Scientist: How does a binder cover a helical surface where exposed phenylalanines lie among charged side chains, most of them acidic? That is the problem at this site on a STAS-like domain-containing protein from Bacillales.

The target sequence is: MDGRLLIVKDEVDSISFNRDGDVIFDLIFSAFKRNEKVIVSFEDIYAVNTSFVNSAFIELLEFFSFEEIMKNLKFINSTKQINSTIIKRFKTEVAEKEKLQTT

The starting nanobody is: QVQLVESGGGLVQAGGSLRLSCAASGSDISINALGWYRQAPGKQRELVAAITILGSTKYADSVKGRFTISRDNAKNTVYLQMNSLKPGDTAVYYCNLLRKLRGQRYDYWGQGTQVTVSS

The predicted pose of the binder on its target:
Amino acid sequence: MDGRLLIVKDEVDSISFNRDGDVIFDLIFSAFKRNEKVIVSFEDIYAVNTSFVNSAFIELLEFFSFEEIMKNLKFINSTKQINSTIIKRFKTEVAEKEKLQTT
Amino acid sequence: QVQLVESGGGLVQAGGSLRLSCAASGSDISINALGWYRQAPGKQRELVAAITILGSTKYADSVKGRFTISRDNAKNTVYLQMNSLKPGDTAVYYCNLLRKLRGQRYDYWGQGTQVTVSS
């Protein structure tokens, strides 16, 4: 196994609000600053909303490239809904950032 | 507090080179995202070059192949090497440091250094 395990249910009381995502973000950000990979576990969680996803993961794009995030961040014990929500938000945000960069 | 001080600007002939420096204090650049932006008269500030915390770089299309961003963590300094300068590169150049602390994002700017490219 390569990376630091982060179990979402152990770190936050709920996953409904931006501040819940900020907790997860801070843990990932701290690990990335130490050049450590992170494995995020959604054990006992079967859906997330865009607010949590934005705060926890999408905000990483302000500090890291998408390629760096994909290399250093992995998800386990996830569901199709969680994966779809995360992927959709990253695709949208990457496309928006490329638009601003080219103009 | 965090302070950024740019230097190395000036007047240069087209085709020439300049190296901009940005000395940071109050924050370790090795754990922050860094960039160079520029603003020409009557235009919006635009990204020129950026370097991520993990070292990936990106450049505006207009400067690719001519400009290089780099950093020296020991000197807490970020650089912009500008080669093959054109009159269109004339602008005030700003250093930028993006910091995340306790869930808050802080965006720091220097005062800018003028680069003027004459034909």

Colleague: The structures and outcomes here are all computed predictions, and none has been checked by experiment. Numbering runs sequentially along each chain and follows no antibody scheme.

Scientist: The first round is L54A, in the binder's CDR2, where leucine rests against target F64 and E68. What happens?

Colleague: Predicted binding is reduced, so the starting design remains the current lead. The variant cannot be placed on the target with confidence, leaving no new contacts to interpret. Alanine keeps only a methyl group, which probably cannot cover the surface that leucine does.

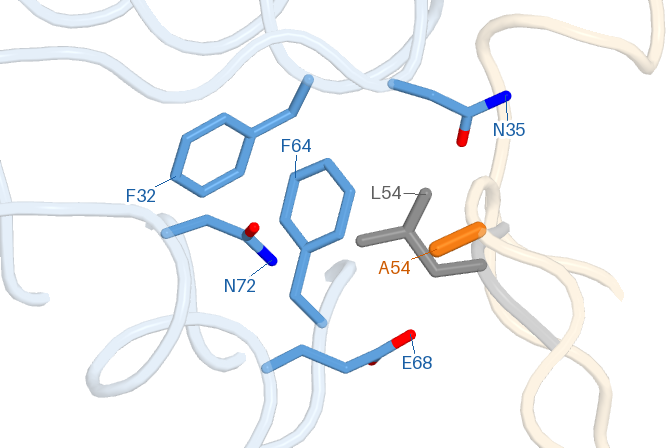
L54A is shown near target F64 and E68, with the old side chain gray, the new one orange and target residues blue. These views use one predicted model apiece and draw its polar contacts as dashes; the discussion ignores those that don't recur across predictions.

Scientist: What about I53V next door? That isoleucine lies against target F29, F63 and F64.

Colleague: It comes out ahead in the prediction and becomes the current lead. Valine keeps all three aromatic contacts, and its backbone hydrogen bonds to the backbone of target F63. Binder L47 also meets target Q101. The slightly smaller side chain may let the loop settle close enough for the backbones to pair.

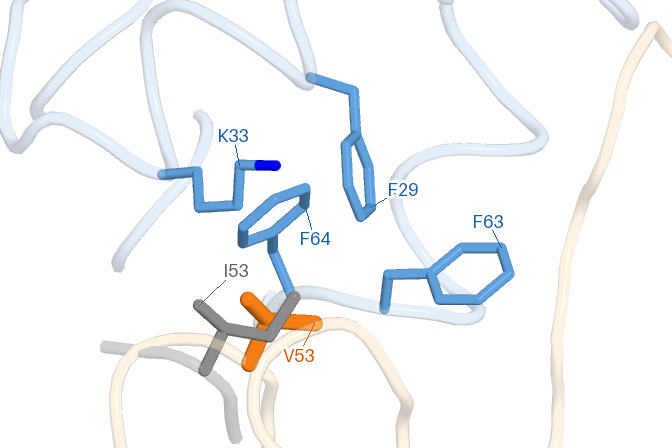
I53V is shown with target F29, F63 and F64.

Scientist: And L54V, replacing the leucine that contacts target F64 and E68?

Colleague: It is far inferior by the score, and leucine stays. No reliable binding arrangement emerges. Valine is hydrophobic too, but it is shorter and branches nearer the backbone, which suggests that reach and shape matter here.

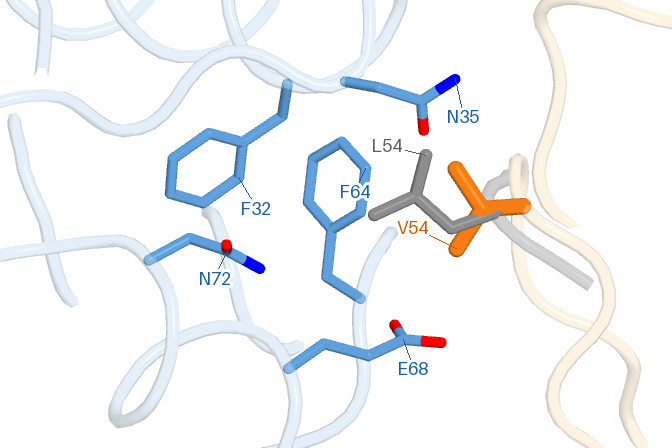
L54V is shown with target F32, F64 and E68.

Scientist: Binder K58, in CDR2, only grazes target Q101. How does K58H fare?

Colleague: It is predicted to be deleterious and is dropped. The variant's placement on the target is uncertain, and so faint an original contact does not explain the loss.

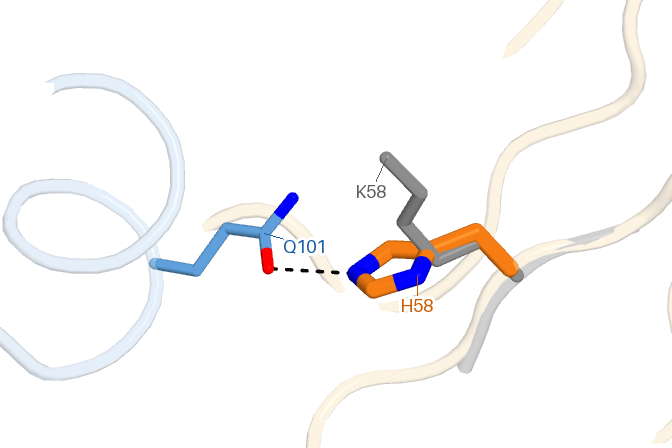
K58H is shown beside target Q101.

Scientist: In CDR1, binder I31 leans on target K33. What does I31D do?

Colleague: It is expected to enhance affinity and joins I53V in the current lead. Aspartate still lies against K33 and adds a salt bridge to it, while binder L47 loses its contact with target Q101. The likely advantage is that a carboxylate can pair with lysine's charged tip, which isoleucine cannot do.

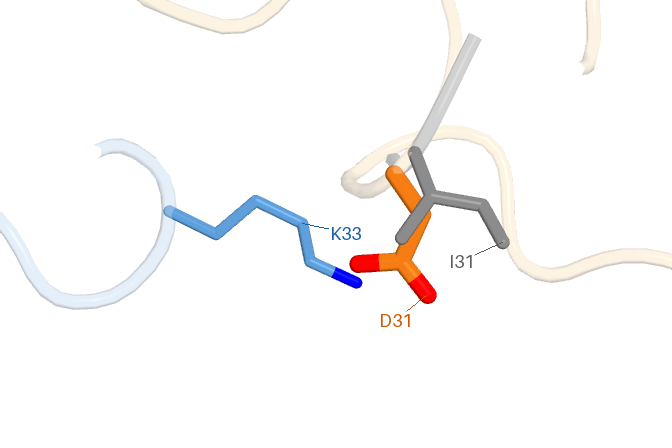
I31D is shown beside target K33.

Scientist: In CDR3, binder L98 sits against target E62 and F63. What comes of L98K?

Colleague: Predicted binding is improved, and the substitution is carried forward. Yet the lysine only brushes those two residues, so close contacts do not account for the gain. A positive charge near the acidic E62 may help through longer-range attraction.

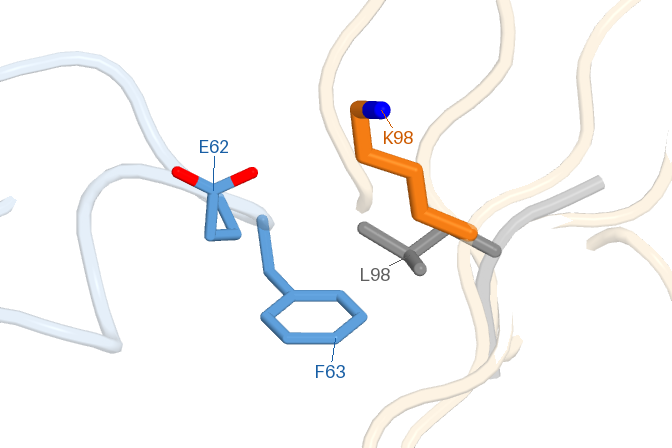
L98K is shown with target E62 and F63.

Scientist: In the current lead, binder K58 now rests on target Q101. What about K58N?

Colleague: Predicted binding is essentially unchanged, so lysine stays. Asparagine makes a hydrogen bond to Q101, apparently trading one modest contact for another of similar worth. That target residue lies near the chain's end, where a hydrogen bond may add little over bonding to water.

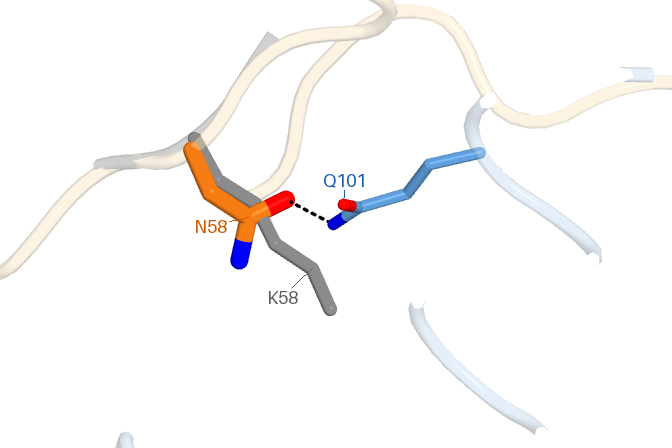
K58N is shown beside target Q101.

Scientist: D31I restores the original CDR1 residue in place of the aspartate that pairs with target K33. How does that compare?

Colleague: It comes out behind in the prediction, and aspartate is retained. Isoleucine still touches K33, but the salt bridge is gone. The comparison now agrees in both directions, with either leucine or lysine at binder position 98, which supports charge pairing as the reason.

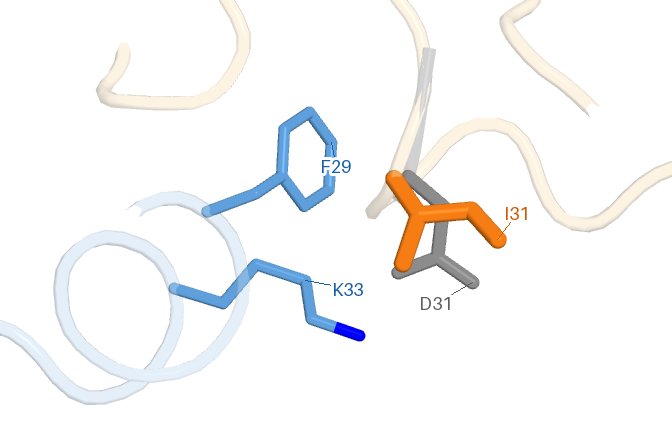
D31I is shown with target F29 and K33.

Scientist: The neighboring binder residue, S30, has a backbone hydrogen bond to target K33. What is the effect of S30G?

Colleague: It is predicted to be neutral and is not adopted. Glycine has no consistent contact with the target, and binder T52 loses its contact with target F63. Those interactions seem to contribute little in this setting, perhaps because binder D31 already holds K33.

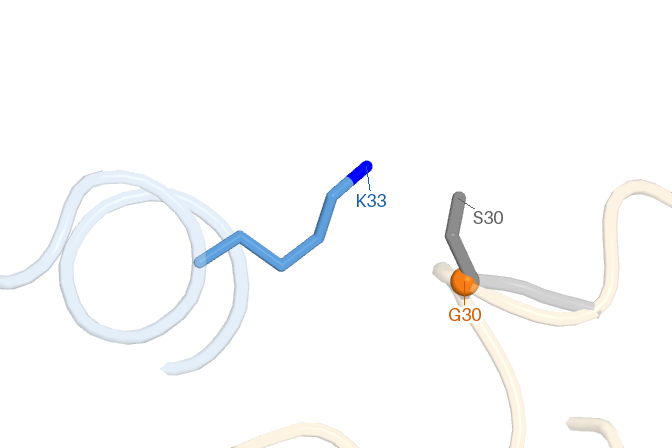
S30G is shown beside target K33.

Scientist: L54F puts an aromatic ring where the binder's leucine meets target F64 and E68. What does this round show?

Colleague: It is inferior by the score, so the current lead stands. Phenylalanine keeps both contacts and also reaches target F32 and N72, while binder S56 gains a hydrogen bond to target E68. The added contacts do not explain the result. The rigid ring may simply fit less comfortably than leucine despite touching more.

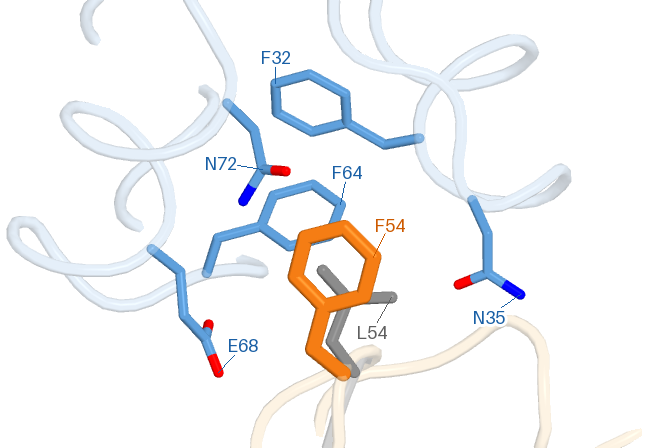
L54F is shown with target F32, F64, E68 and N72.

Scientist: Binder S56, also in CDR2, touches target E68 and hydrogen bonds to it through the backbone. What about S56D?

Colleague: It comes out about level in the prediction, and serine remains. Aspartate keeps the backbone bond and the contact with E68, and it both touches and hydrogen bonds to target S65. It also brings negative charge close to target E67 and E68, so repulsion plausibly cancels what the new bond offers.

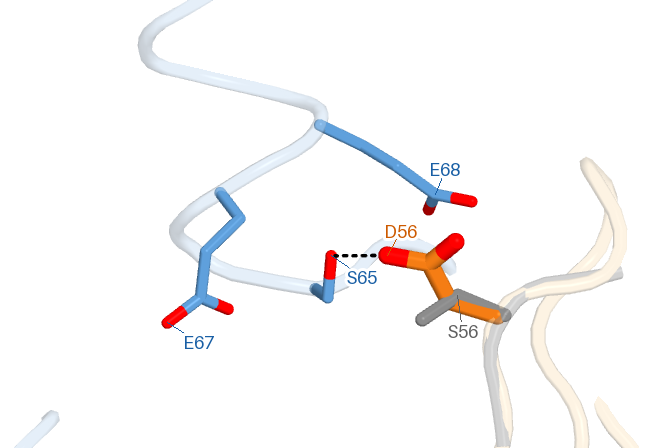
S56D is shown with target S65, E67 and E68.

Scientist: In CDR3, binder R99 makes only glancing contact with target F63. How does R99F do?

Colleague: It is expected to reduce affinity, and arginine is kept. The new ring hardly meets F63 either, although binder S56 gains a hydrogen bond to target E68. The contacts offer no clear cause. Possibly the loop gives up a useful positive charge near an acidic surface without receiving any aromatic packing in return.

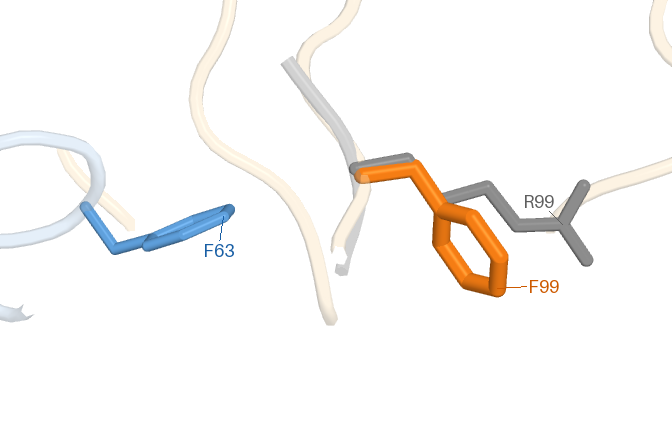
R99F is shown beside target F63.

Scientist: Binder K100, in the same loop, forms salt bridges with target D22 and E59 and lies across F25 and F63. What happens with K100N?

Colleague: It is far superior by the score and becomes the current lead. Asparagine gives up both salt bridges, but keeps the contacts with target F25 and F63, adds F29, and hydrogen bonds to D26. Binder K98 now sits firmly against target E62 and F63 and forms a salt bridge with E62. Meanwhile, binder R105 loses its bridge to E62, and binder S56 loses its contact and backbone bond with target E68.

My inference is that the shorter, neutral residue lets CDR3 seat better on the aromatic patch and redistributes the charge pairs. A salt bridge has to be judged along with its effect on the rest of the loop.

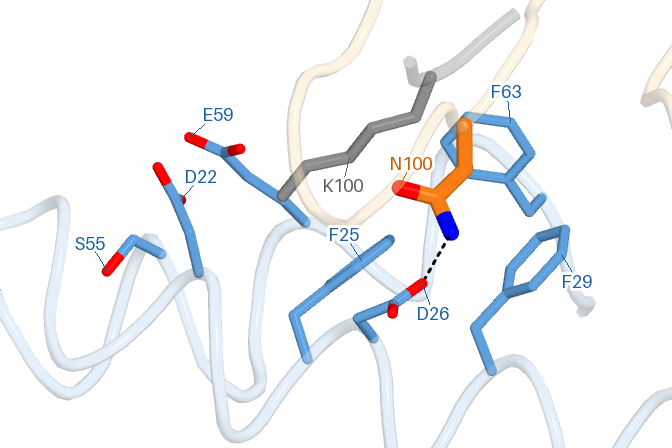
K100N is shown with target D22, F25, D26, F29, E59 and F63.

Scientist: L54N places an amide where the CDR2 leucine contacts target F64 and E68. What is the outcome?

Colleague: Predicted binding is reduced, and leucine stays. Asparagine hydrogen bonds to the backbone of target F32, and binder S56 gains a bond to target E68, but leucine's contacts are lost. A polar group of similar size apparently cannot replace that packing. Together with alanine, valine and phenylalanine, this points to a need for both leucine's shape and its nonpolar character.

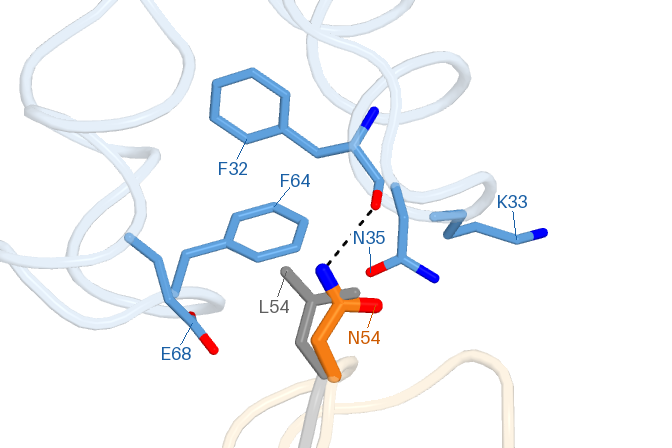
L54N is shown with target F32, F64 and E68.

Scientist: Binder A33, in CDR1, sets its methyl group against target F63. What about A33P?

Colleague: It is predicted to be strongly deleterious and is discarded. Proline still touches F63, and binder S56 regains its backbone bond to target E68. However, binder T52 comes away from target F63, and binder V53 from target F29. Proline restricts the backbone and lacks an amide hydrogen, so it may disturb the support for the neighboring CDR2.

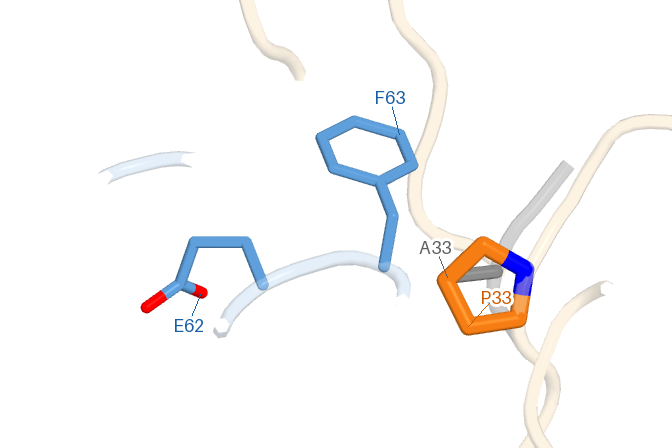
A33P is shown with target E62 and F63.

Scientist: In CDR2, binder T52 nestles against target F63, F64 and S65 and hydrogen bonds to E68. How does T52H fare?

Colleague: It comes out far behind in the prediction, so threonine is retained. There is no trustworthy model of the bound variant. Histidine is probably too bulky for a space where threonine supplies both a close fit and a hydroxyl group.

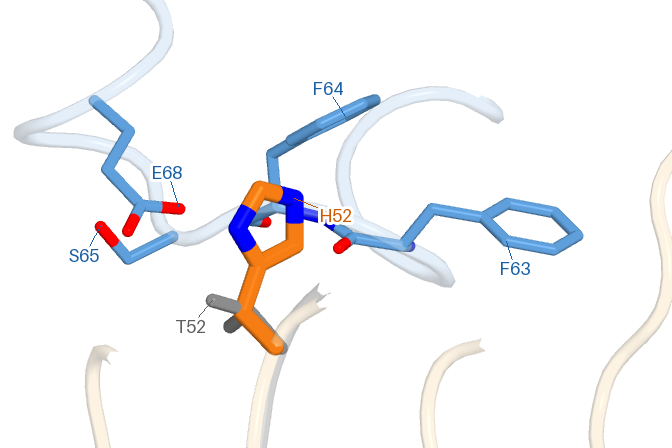
T52H, laid onto the earlier design's pose, is shown with target F63, F64, S65 and E68.

Scientist: Which design is best overall?

Colleague: The one carrying I31D, I53V, L98K and N100 in place of K100. It is far superior to the start by the score, and its interface is predicted with confidence.

Its sequence is: QVQLVESGGGLVQAGGSLRLSCAASGSDISDNALGWYRQAPGKQRELVAAITVLGSTKYADSVKGRFTISRDNAKNTVYLQMNSLKPGDTAVYYCNLKRNLRGQRYDYWGQGTQVTVSS

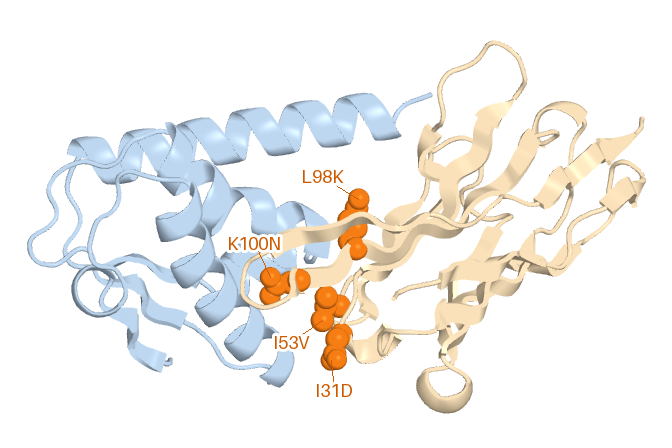
The whole final complex is shown with the target pale blue, the binder pale orange and the side chains changed by I31D, I53V, L98K and K100N as orange spheres.

Scientist: So what does this target want from a binder?

Colleague: The predictions favor compact side chains fitted against the target's phenylalanines. Binder A33 meets F63, V53 covers F29, F63 and F64, and T52 combines close packing with a hydrogen bond to target E68. Binder position 54 prefers leucine to every alternative tried, while position 100 favors a short, neutral amide that touches the rings and bonds to target D26.

Around that core, they favor complementary charges: binder D31 with target K33, binder K98 with target E62, and binder R105 with target D22 and E59. Binder G103 and Q104 add hydrogen bonds to target D26 and D22, respectively, though no round varies these two or R105.

They disfavor proline at binder position 33, histidine at 52 or 58, and phenylalanine at 54 or 99. New hydrogen bonds from positions 56 and 58 bring no predicted gain, so an added contact seems worthwhile only when its shape and charge also suit the surroundings.